An arginine at the start of a helix marks this site on riboflavin kinase from unclassified Candidatus Altiarchaeales. The binder is an antibody Fv, numbered sequentially along each chain. All structures and binding outcomes here are computed, not measured.

Target: MGVKIKGVVIPGFNRGAGYVRAYRDKFKDKLGFEPFEGTLNIKLEEGDMEKVKQKISVNIGGFERDGREFGGVGCVPVRVEGIDCCAILPEKSRHKDVVEIIHPFNLSEKLGLRNGDMVEINL

Starting design: VH: QVQLVQSGAEVKKPGASVKLSCKASGFTFDDYDISWVRQAPGQGLEWMGEIFNDYGVPNYAQKFQGRVTITADTSTSTAYMELSSLRSEDTAVYYCAREYEGIDDENVYSLIRYFDSWGQGTLVTVSS VL: DIQMTQSPSSLSASVGDKVTITCHASQGNNSLLAWYQQKPGKAPKPLIYATSKLQSGVPSRFSGGGSGADYTLTISSLQPEDFATYYCQQSSSTTWTFGQGTKVEIK

Predicted complex (target, then binder):
Amino acid sequence: MGVKIKGVVIPGFNRGAGYVRAYRDKFKDKLGFEPFEGTLNIKLEEGDMEKVKQKISVNIGGFERDGREFGGVGCVPVRVEGIDCCAILPEKSRHKDVVEIIHPFNLSEKLGLRNGDMVEINL
Amino acid sequence: QVQLVQSGAEVKKPGASVKLSCKASGFTFDDYDISWVRQAPGQGLEWMGEIFNDYGVPNYAQKFQGRVTITADTSTSTAYMELSSLRSEDTAVYYCAREYEGIDDENVYSLIRYFDSWGQGTLVTVSS
Amino acid sequence: DIQMTQSPSSLSASVGDKVTITCHASQGNNSLLAWYQQKPGKAPKPLIYATSKLQSGVPSRFSGGGSGADYTLTISSLQPEDFATYYCQQSSSTTWTFGQGTKVEIK
């Protein structure tokens, strides 16, 4: 029985696809799957991000590629609508209380989620 | 004050390359992304591409894929755009612009995306 | 990609006139619309963001509206400093797109 939190689906920022693309090989190596180039973005209630951070079980260390430094990423196995996924927590996040979720499929499309929909995340 | 200060005008021959700079001040460079937009004489605005400053990943408009390279140096808060294989139709003013990204809570969590600050522009003239 | 068409492409008006510019988007699911003002030899200046919200320092004679595919920029009483070219803009998940522009000229 894991921790359950709720959040609201928000629009993807164009950056999600680029971010996943930049870290693709690291995600494949550490998580065992190639993610869809995009993220499901969920705005959490105040304080719930700390619960997610406490469940980090995979860490991707920072690395250098083509002369550019990339930050580390914490990864949390989660379940959304019965689907096993991974929440990612970049070391330097721009969006307070927003969690980004990756999966091999486009989750929002597969689950029929629209912006403003409430979802439950099982940690 | 948010400022984007661009490098000076360039005159180039067809087939050459040009590399323009855009120095940012008044904000945390890594917290924002930078776009490049050009405008040929008497024409409208044309988006060329962007750089995601925190990850160093560019995203290019399809028209410019293969000729444009957009980079950033976070230690100097400077974005760069290089355009190769120049043609006369590349004569334009080139702008850098800071991207704003946000969510409009008042409107069904709608996405706010626009350019909230612009550089002064750099004229690139390509002539024989 | 979004195709954005402004109407009219140009117009002539007098100081004090009410001016309305429209912007039509070819698809939905875009970001909220923004408007820019550009004077000759100058960079574009943000005017309106999130469809109807005025950028700081923009006079209240400017207003924006619309939804879905159709948007408007209105200048309630045109002033001498308002003669410029106006652009609408949205983004999709991968691209940023401007309208072709509307030039507002003195009659």
């Amino acid at each position: 029985m894991g921790v359950k939190i709720k959040g609201v689906v928000i629009p993807g920022f164009n950056r999600g696809a680029g971010y996943v693309r930049a870290y693709r090989d690291k995600f494949k190596d550490k998580l065992g799957f190639e993610p869809f180039e995009g993220t499901l973005n969920i705005k959490l209630e105040e304080g719930d991000m700390e619960k997610v951070k406490q469940k980090i079980s995979v860490n991707i260390g920072g690395f250098e590629r083509d002369g550019r430094e990339f930050g580390g990423v914490g990864c949390v196995p989660v379940r959304v609508e019965g689907i096993d996924c991974c929440a990612i927590l970049p070391e330097k996040s721009r969006h307070k209380d927003v969690v980004e979720i990756i999966h091999p499929f486009n989750l929002s499309e597969k689950l029929g989620l629209r912006n403003g929909d409430m979802v439950e995340i099982n940690l | 004050q948010v400022q984007l200060v661009q490098s000076g005008a360039e005159v180039k021959k067809p087939g050459a390359s040009v590399k323009l700079s855009c120095k940012a001040s008044g904000f945390t460079f890594d917290d924002y992304d930078i776009s490049w937009v050009r405008q040929a004489p008497g024409q409208g605005l044309e988006w060329m591409g962007e750089i995601f400053n925190d990850y160093g990943v560019p995203n290019y408009a399809q028209k410019f894929q293969g000729r444009v390279t957009i980079t950033a140096d976070t230690s100097t808060s400077t974005a760069y755009m290089e355009l190769s294989s120049l043609r006369s139709e590349d004569t334009a003013v080139y702008y850098c612009a800071r991207e704003y990204e946000g969510i409009d809570d008042e409107n069904v969590y709608s996405l706010i995306r626009y350019f909230d600050s612009w550089g002064q522009g750099t004229l690139v003239t390509v002539s024989s | 990609d979004i195709q954005m068409t402004q109407s009219p492409s140009s117009l002539s008006a007098s100081v004090g006139d009410k001016v309305t510019i429209t912007c039509h988007a070819s698809q939905g699911n875009n970001s909220l619309l923004a408007w820019y003002q550009q004077k000759p030899g100058k960079a574009p200046k943000p005017l309106i963001y999130a469809t109807s919200k005025l950028q700081s320092g923009v006079p209240s004679r400017f207003s924006g509206g619309g939804s879905g595919a159709d948007y408007t920029l209105t200048i309630s009483s045109l002033q001498p400093e308002d003669f410029a070219t106006y652009y609408c803009q949205q983004s999709s998940s991968t691209t940023w797109t401007f309208g072709q522009g509307t030039k507002v000229e003195i009659k």

## Trial 1

Problem: What follows from heavy Y55S in CDR-H2, with E101D and G102V in CDR-H3?

Solution: The set is predicted to be severely damaging. Heavy Y55 lay against target R15 and Y19, E101 against target F13, and G102 had no stable partner. The variant cannot be placed reliably, so shortening two contacting side chains is only a possible cause.

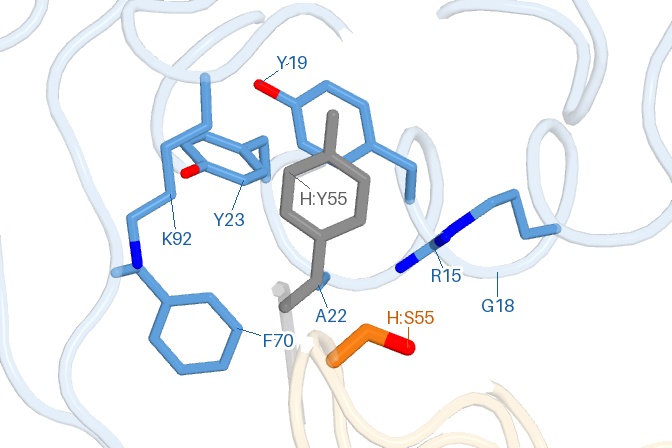
Heavy Y55S near target R15 and Y19, with the old side chain gray, the new orange and target residues blue. Here and below, any dashes link polar atoms that lie close in one sampled model; only those that persist from model to model count as bonds in the text.

## Trial 2

Problem: How do heavy V57S in CDR-H2 and light T94G in CDR-L3 fare?

Solution: Predicted to be advantageous, the pair becomes the current lead. Serine gives up valine's contact with target G18, while light 94 still grazes target N14. Heavy Y55 gains packing on target G18 and A22 and a hydrogen bond to the R15 backbone. This may outweigh heavy D33's lost salt bridge to target R15.

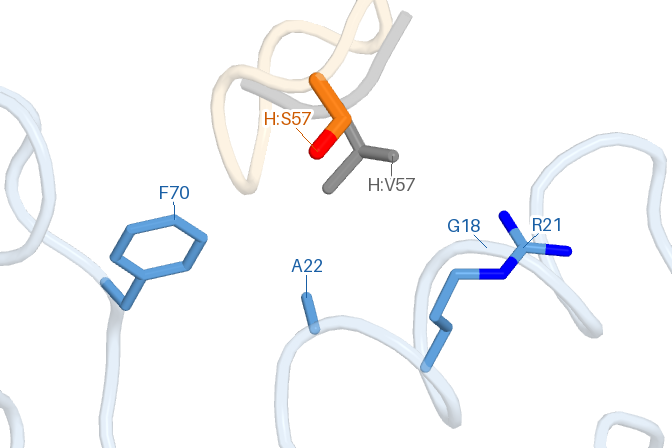
Heavy V57S beside target G18 and A22.

## Trial 3

Problem: What does heavy E101Y do in CDR-H3?

Solution: It is predicted to be highly damaging. Glutamate rested on target F13 and N14 and hydrogen-bonded to the N14 backbone. No dependable pose emerges with tyrosine, whose bulky, uncharged ring plausibly cannot reproduce that fit.

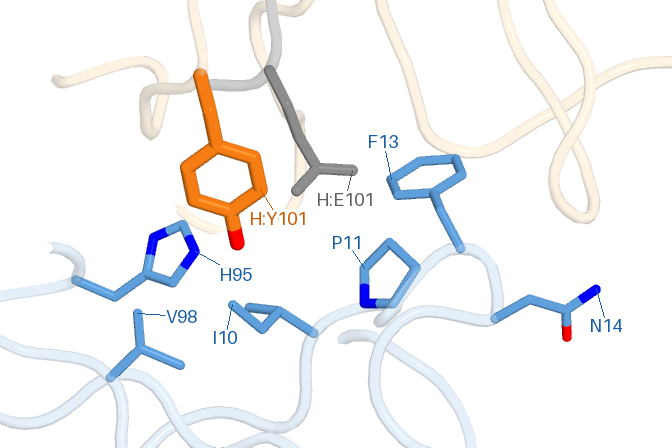
Heavy E101Y near target F13 and N14.

## Trial 4

Problem: What is the effect of heavy Y109A in CDR-H3?

Solution: The mutation is predicted to be strongly advantageous and joins the current lead. Tyrosine touched target N115 and G116; alanine keeps only N115. Heavy D105 gains a salt bridge to target K43, while heavy D30 loses one to target K92. Removing the ring may let the loop settle better.

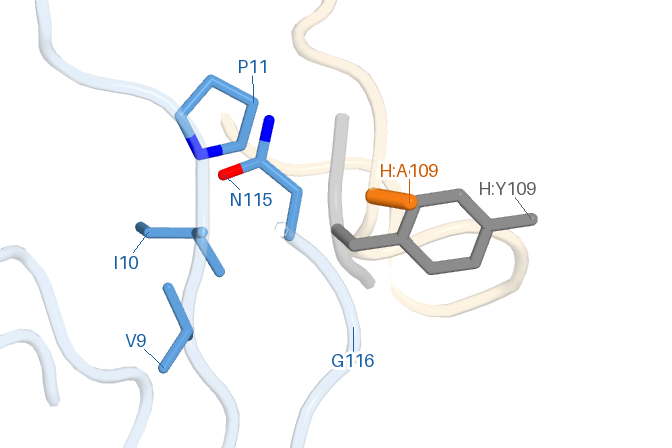
Heavy Y109A beside target N115 and G116.

## Trial 5

Problem: How does heavy E50Y in CDR-H2 compare?

Solution: It is predicted to be damaging. Glutamate hydrogen-bonded to target N14, which tyrosine merely brushes. Light G94 gains a backbone hydrogen bond to that asparagine, apparently too little to replace the carboxylate.

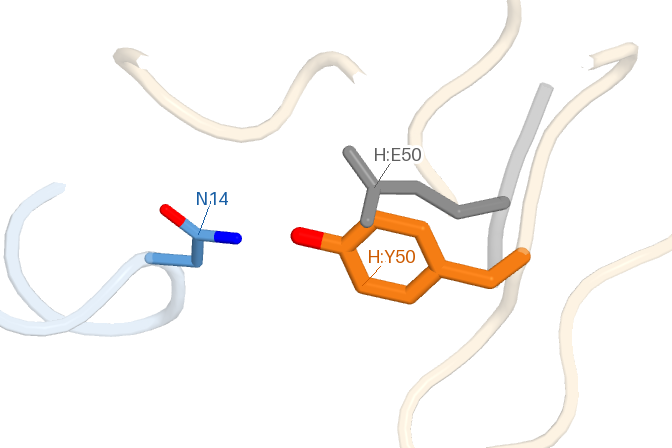
Heavy E50Y beside target N14.

## Trial 6

Problem: What comes of heavy Y32L, F52V and R113S, one in each heavy CDR?

Solution: Together they are predicted to be very damaging. Position 32 loses its faint contact with target R94, valine keeps target R15 but leaves N14, and serine drops arginine's hydrogen bond to the target G12 backbone. Heavy E50's bond to target N14 also goes, suggesting that these smaller residues leave that loop poorly held.

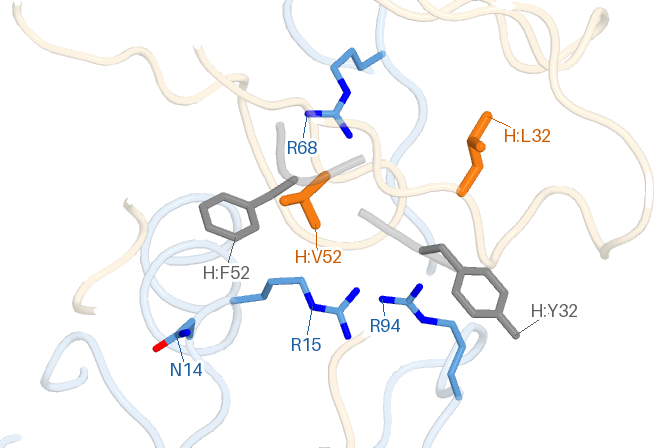
Heavy F52V and Y32L near target N14, R15 and R94.

## Trial 7

Problem: Where do heavy D33E in CDR-H1, with D105V and R113V in CDR-H3, leave the design?

Solution: The combination is predicted to be severely damaging. The aspartates formed salt bridges to target R94 and K43 respectively, and arginine bonded to the target G12 backbone. Valines can make neither side-chain interaction, but without a trustworthy pose the cause stays uncertain.

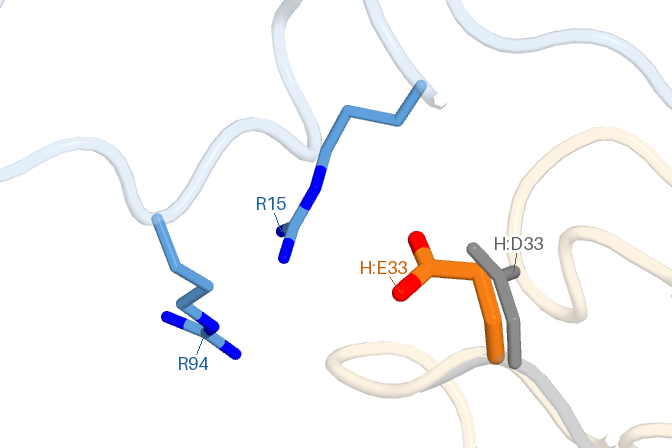
Heavy D33E near target R15 and R94.

## Trial 8

Problem: What happens with heavy D54N in CDR-H2, plus A109V and S110T in CDR-H3?

Solution: These are predicted to be highly damaging. Aspartate's salt bridges to target R15 and R94 become a hydrogen bond to R15 and packing on R94. Position 109 still meets target N115, and 110 still skims target P11. The lost charge is the likeliest cause, though it is not tested alone.

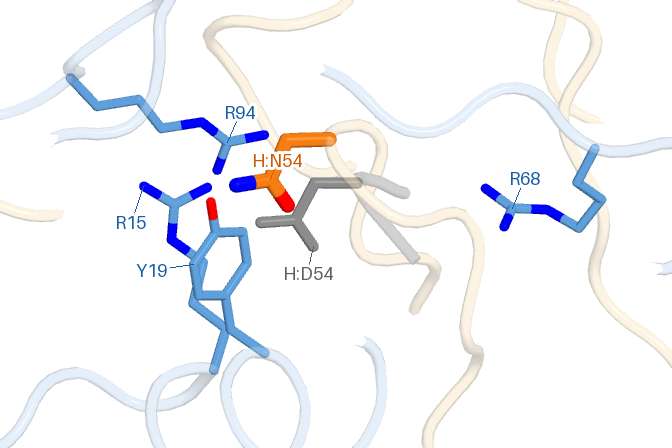
Heavy D54N with target R15 and R94.

## Trial 9

Problem: How do heavy Y32W, Y55W and A109G, one in each heavy CDR, perform?

Solution: The trio is predicted to be damaging. Position 32 stays marginal at target R94. W55 adds target F70 to its packing but loses the R15 backbone bond, and glycine scarcely reaches target N115, where alanine's methyl sat. Either loss could contribute.

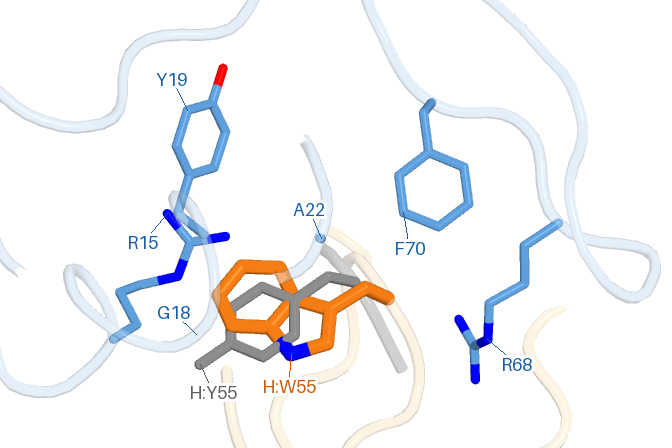
Heavy Y55W near target R15, Y19 and F70.

## Trial 10

Problem: What does heavy F52L change in CDR-H2?

Solution: On its own, it is predicted to be damaging. Phenylalanine covered target N14 and R15; leucine only grazes N14. Target R94 also loses its salt bridge with heavy D54 and backbone bond with heavy D30. The flat ring probably supports this polar cluster better than a branched chain.

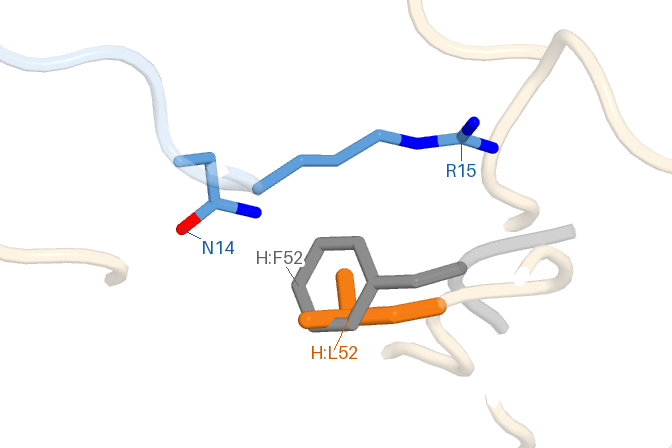
Heavy F52L beside target N14 and R15.

## Trial 11

Problem: What results from heavy L111W in CDR-H3?

Solution: Tryptophan is predicted to be damaging. It extends leucine's packing on target P11 and F13 to I10, G12 and H95, and adds hydrogen bonds to the target backbone. However, heavy I103 leaves target I10 and heavy D105 loses its bridge to target K43, so the bulk seems to displace useful neighbors.

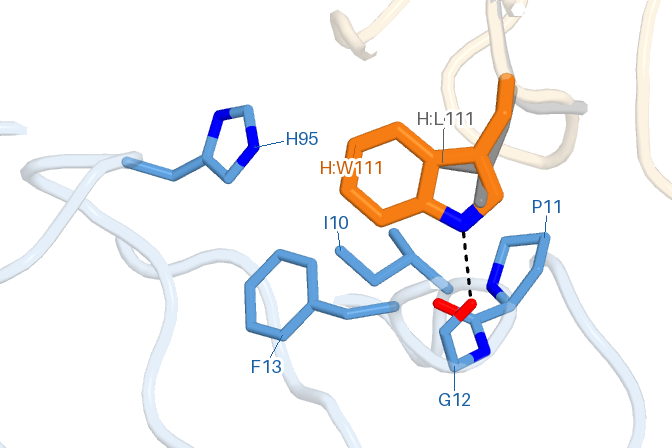
Heavy L111W among target I10, P11, G12, F13 and H95.

## Trial 12

Problem: How does CDR-H2 fare with heavy Y55I and G56Y?

Solution: This pair is predicted to be advantageous and enters the current lead. Isoleucine keeps the helix contacts at target G18, Y19 and A22 but gives up R15. Where glycine hardly reached target R68, tyrosine lies against R68 and F70 and hydrogen-bonds to the E69 backbone. Engaging this strand may explain the gain, though neither mutation is isolated.

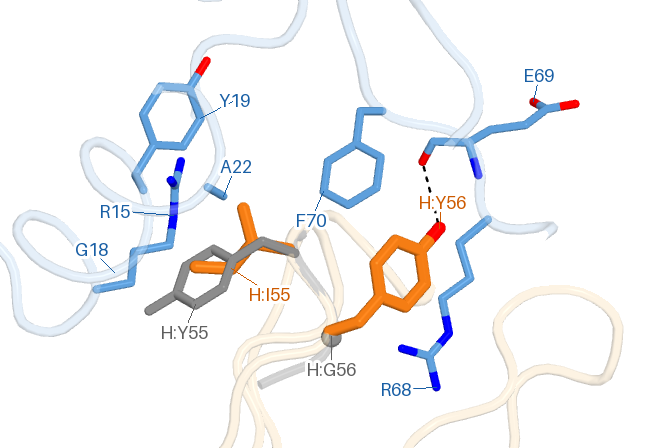
Heavy Y55I and G56Y near target Y19, A22, R68, E69 and F70.

## Trial 13

Problem: What do heavy D30P in CDR-H1, heavy R113Q in CDR-H3 and light S91L in CDR-L3 bring?

Solution: The three are predicted to be advantageous and are carried forward. Proline retains the backbone bond to target R94 but forfeits a salt bridge to target K92, which had reappeared. Glutamine withdraws somewhat from target N14, while leucine packs there, where serine had no lasting contact. Credit cannot be divided among them.

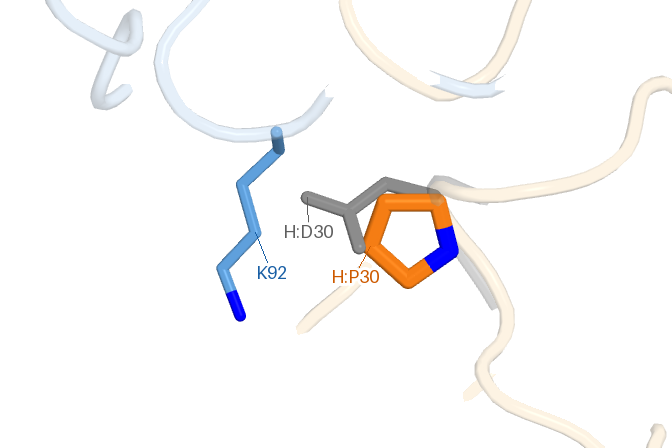
Heavy D30P near target K92.

## Trial 14

Problem: What follows from heavy Y56G in CDR-H2, with G102Y and V108P in CDR-H3?

Solution: The set is predicted to be damaging. Glycine surrenders tyrosine's hold on target R68, E69 and F70, proline loses valine's packing on target V8, and position 102 remains peripheral to target H95. Reduced packing at both strands is a reasonable explanation.

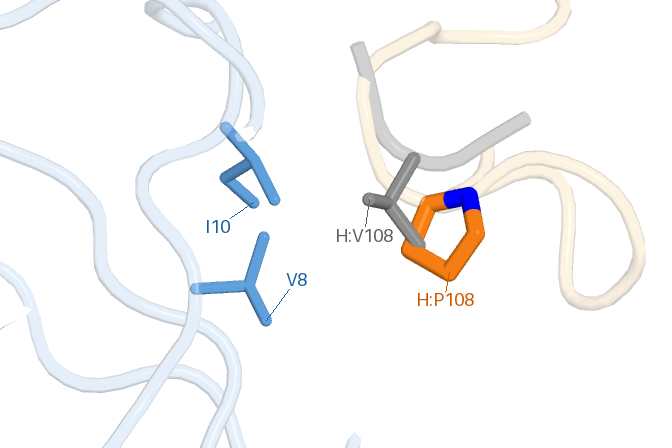
Heavy V108P near target V8 and I10.

## What the target wants

The best design comes from trial 13 and is predicted to bind far better than the start, with a confidently modelled interface. It carries heavy D30P, Y55I, G56Y, V57S, Y109A and R113Q, and light S91L and T94G.

Final design: VH: QVQLVQSGAEVKKPGASVKLSCKASGFTFPDYDISWVRQAPGQGLEWMGEIFNDIYSPNYAQKFQGRVTITADTSTSTAYMELSSLRSEDTAVYYCAREYEGIDDENVASLIQYFDSWGQGTLVTVSS VL: DIQMTQSPSSLSASVGDKVTITCHASQGNNSLLAWYQQKPGKAPKPLIYATSKLQSGVPSRFSGGGSGADYTLTISSLQPEDFATYYCQQLSSGTWTFGQGTKVEIK

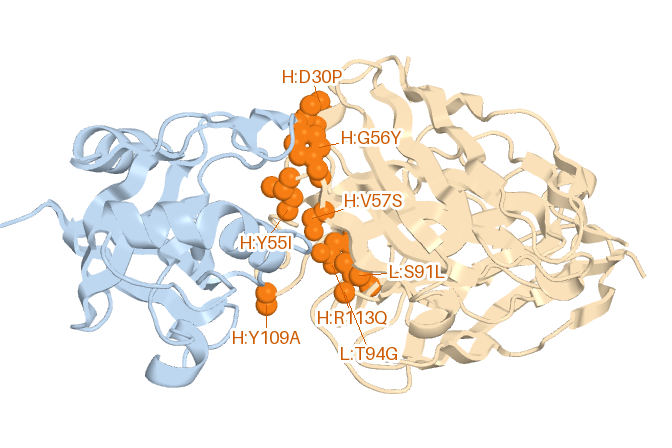
The final complex, with the target pale blue, the binder pale orange and changed side chains as orange spheres.

The predictions favor acids at heavy 33, 54 and 105, facing target R94, R15 and K43. Around target N14, they favor glutamates at heavy 50 and 101 and phenylalanine at heavy 52. Heavy 111 suits leucine against target P11 and F13, and heavy 109 suits alanine at target N115. With support only from combined mutations, they also favor heavy I55 on the helix, heavy Y56 on the adjacent strand and light L91 at target N14.

They disfavor tyrosine at heavy 50, 101 or 109, leucine at heavy 52, and tryptophan at heavy 111, where added contacts come at the expense of neighboring ones.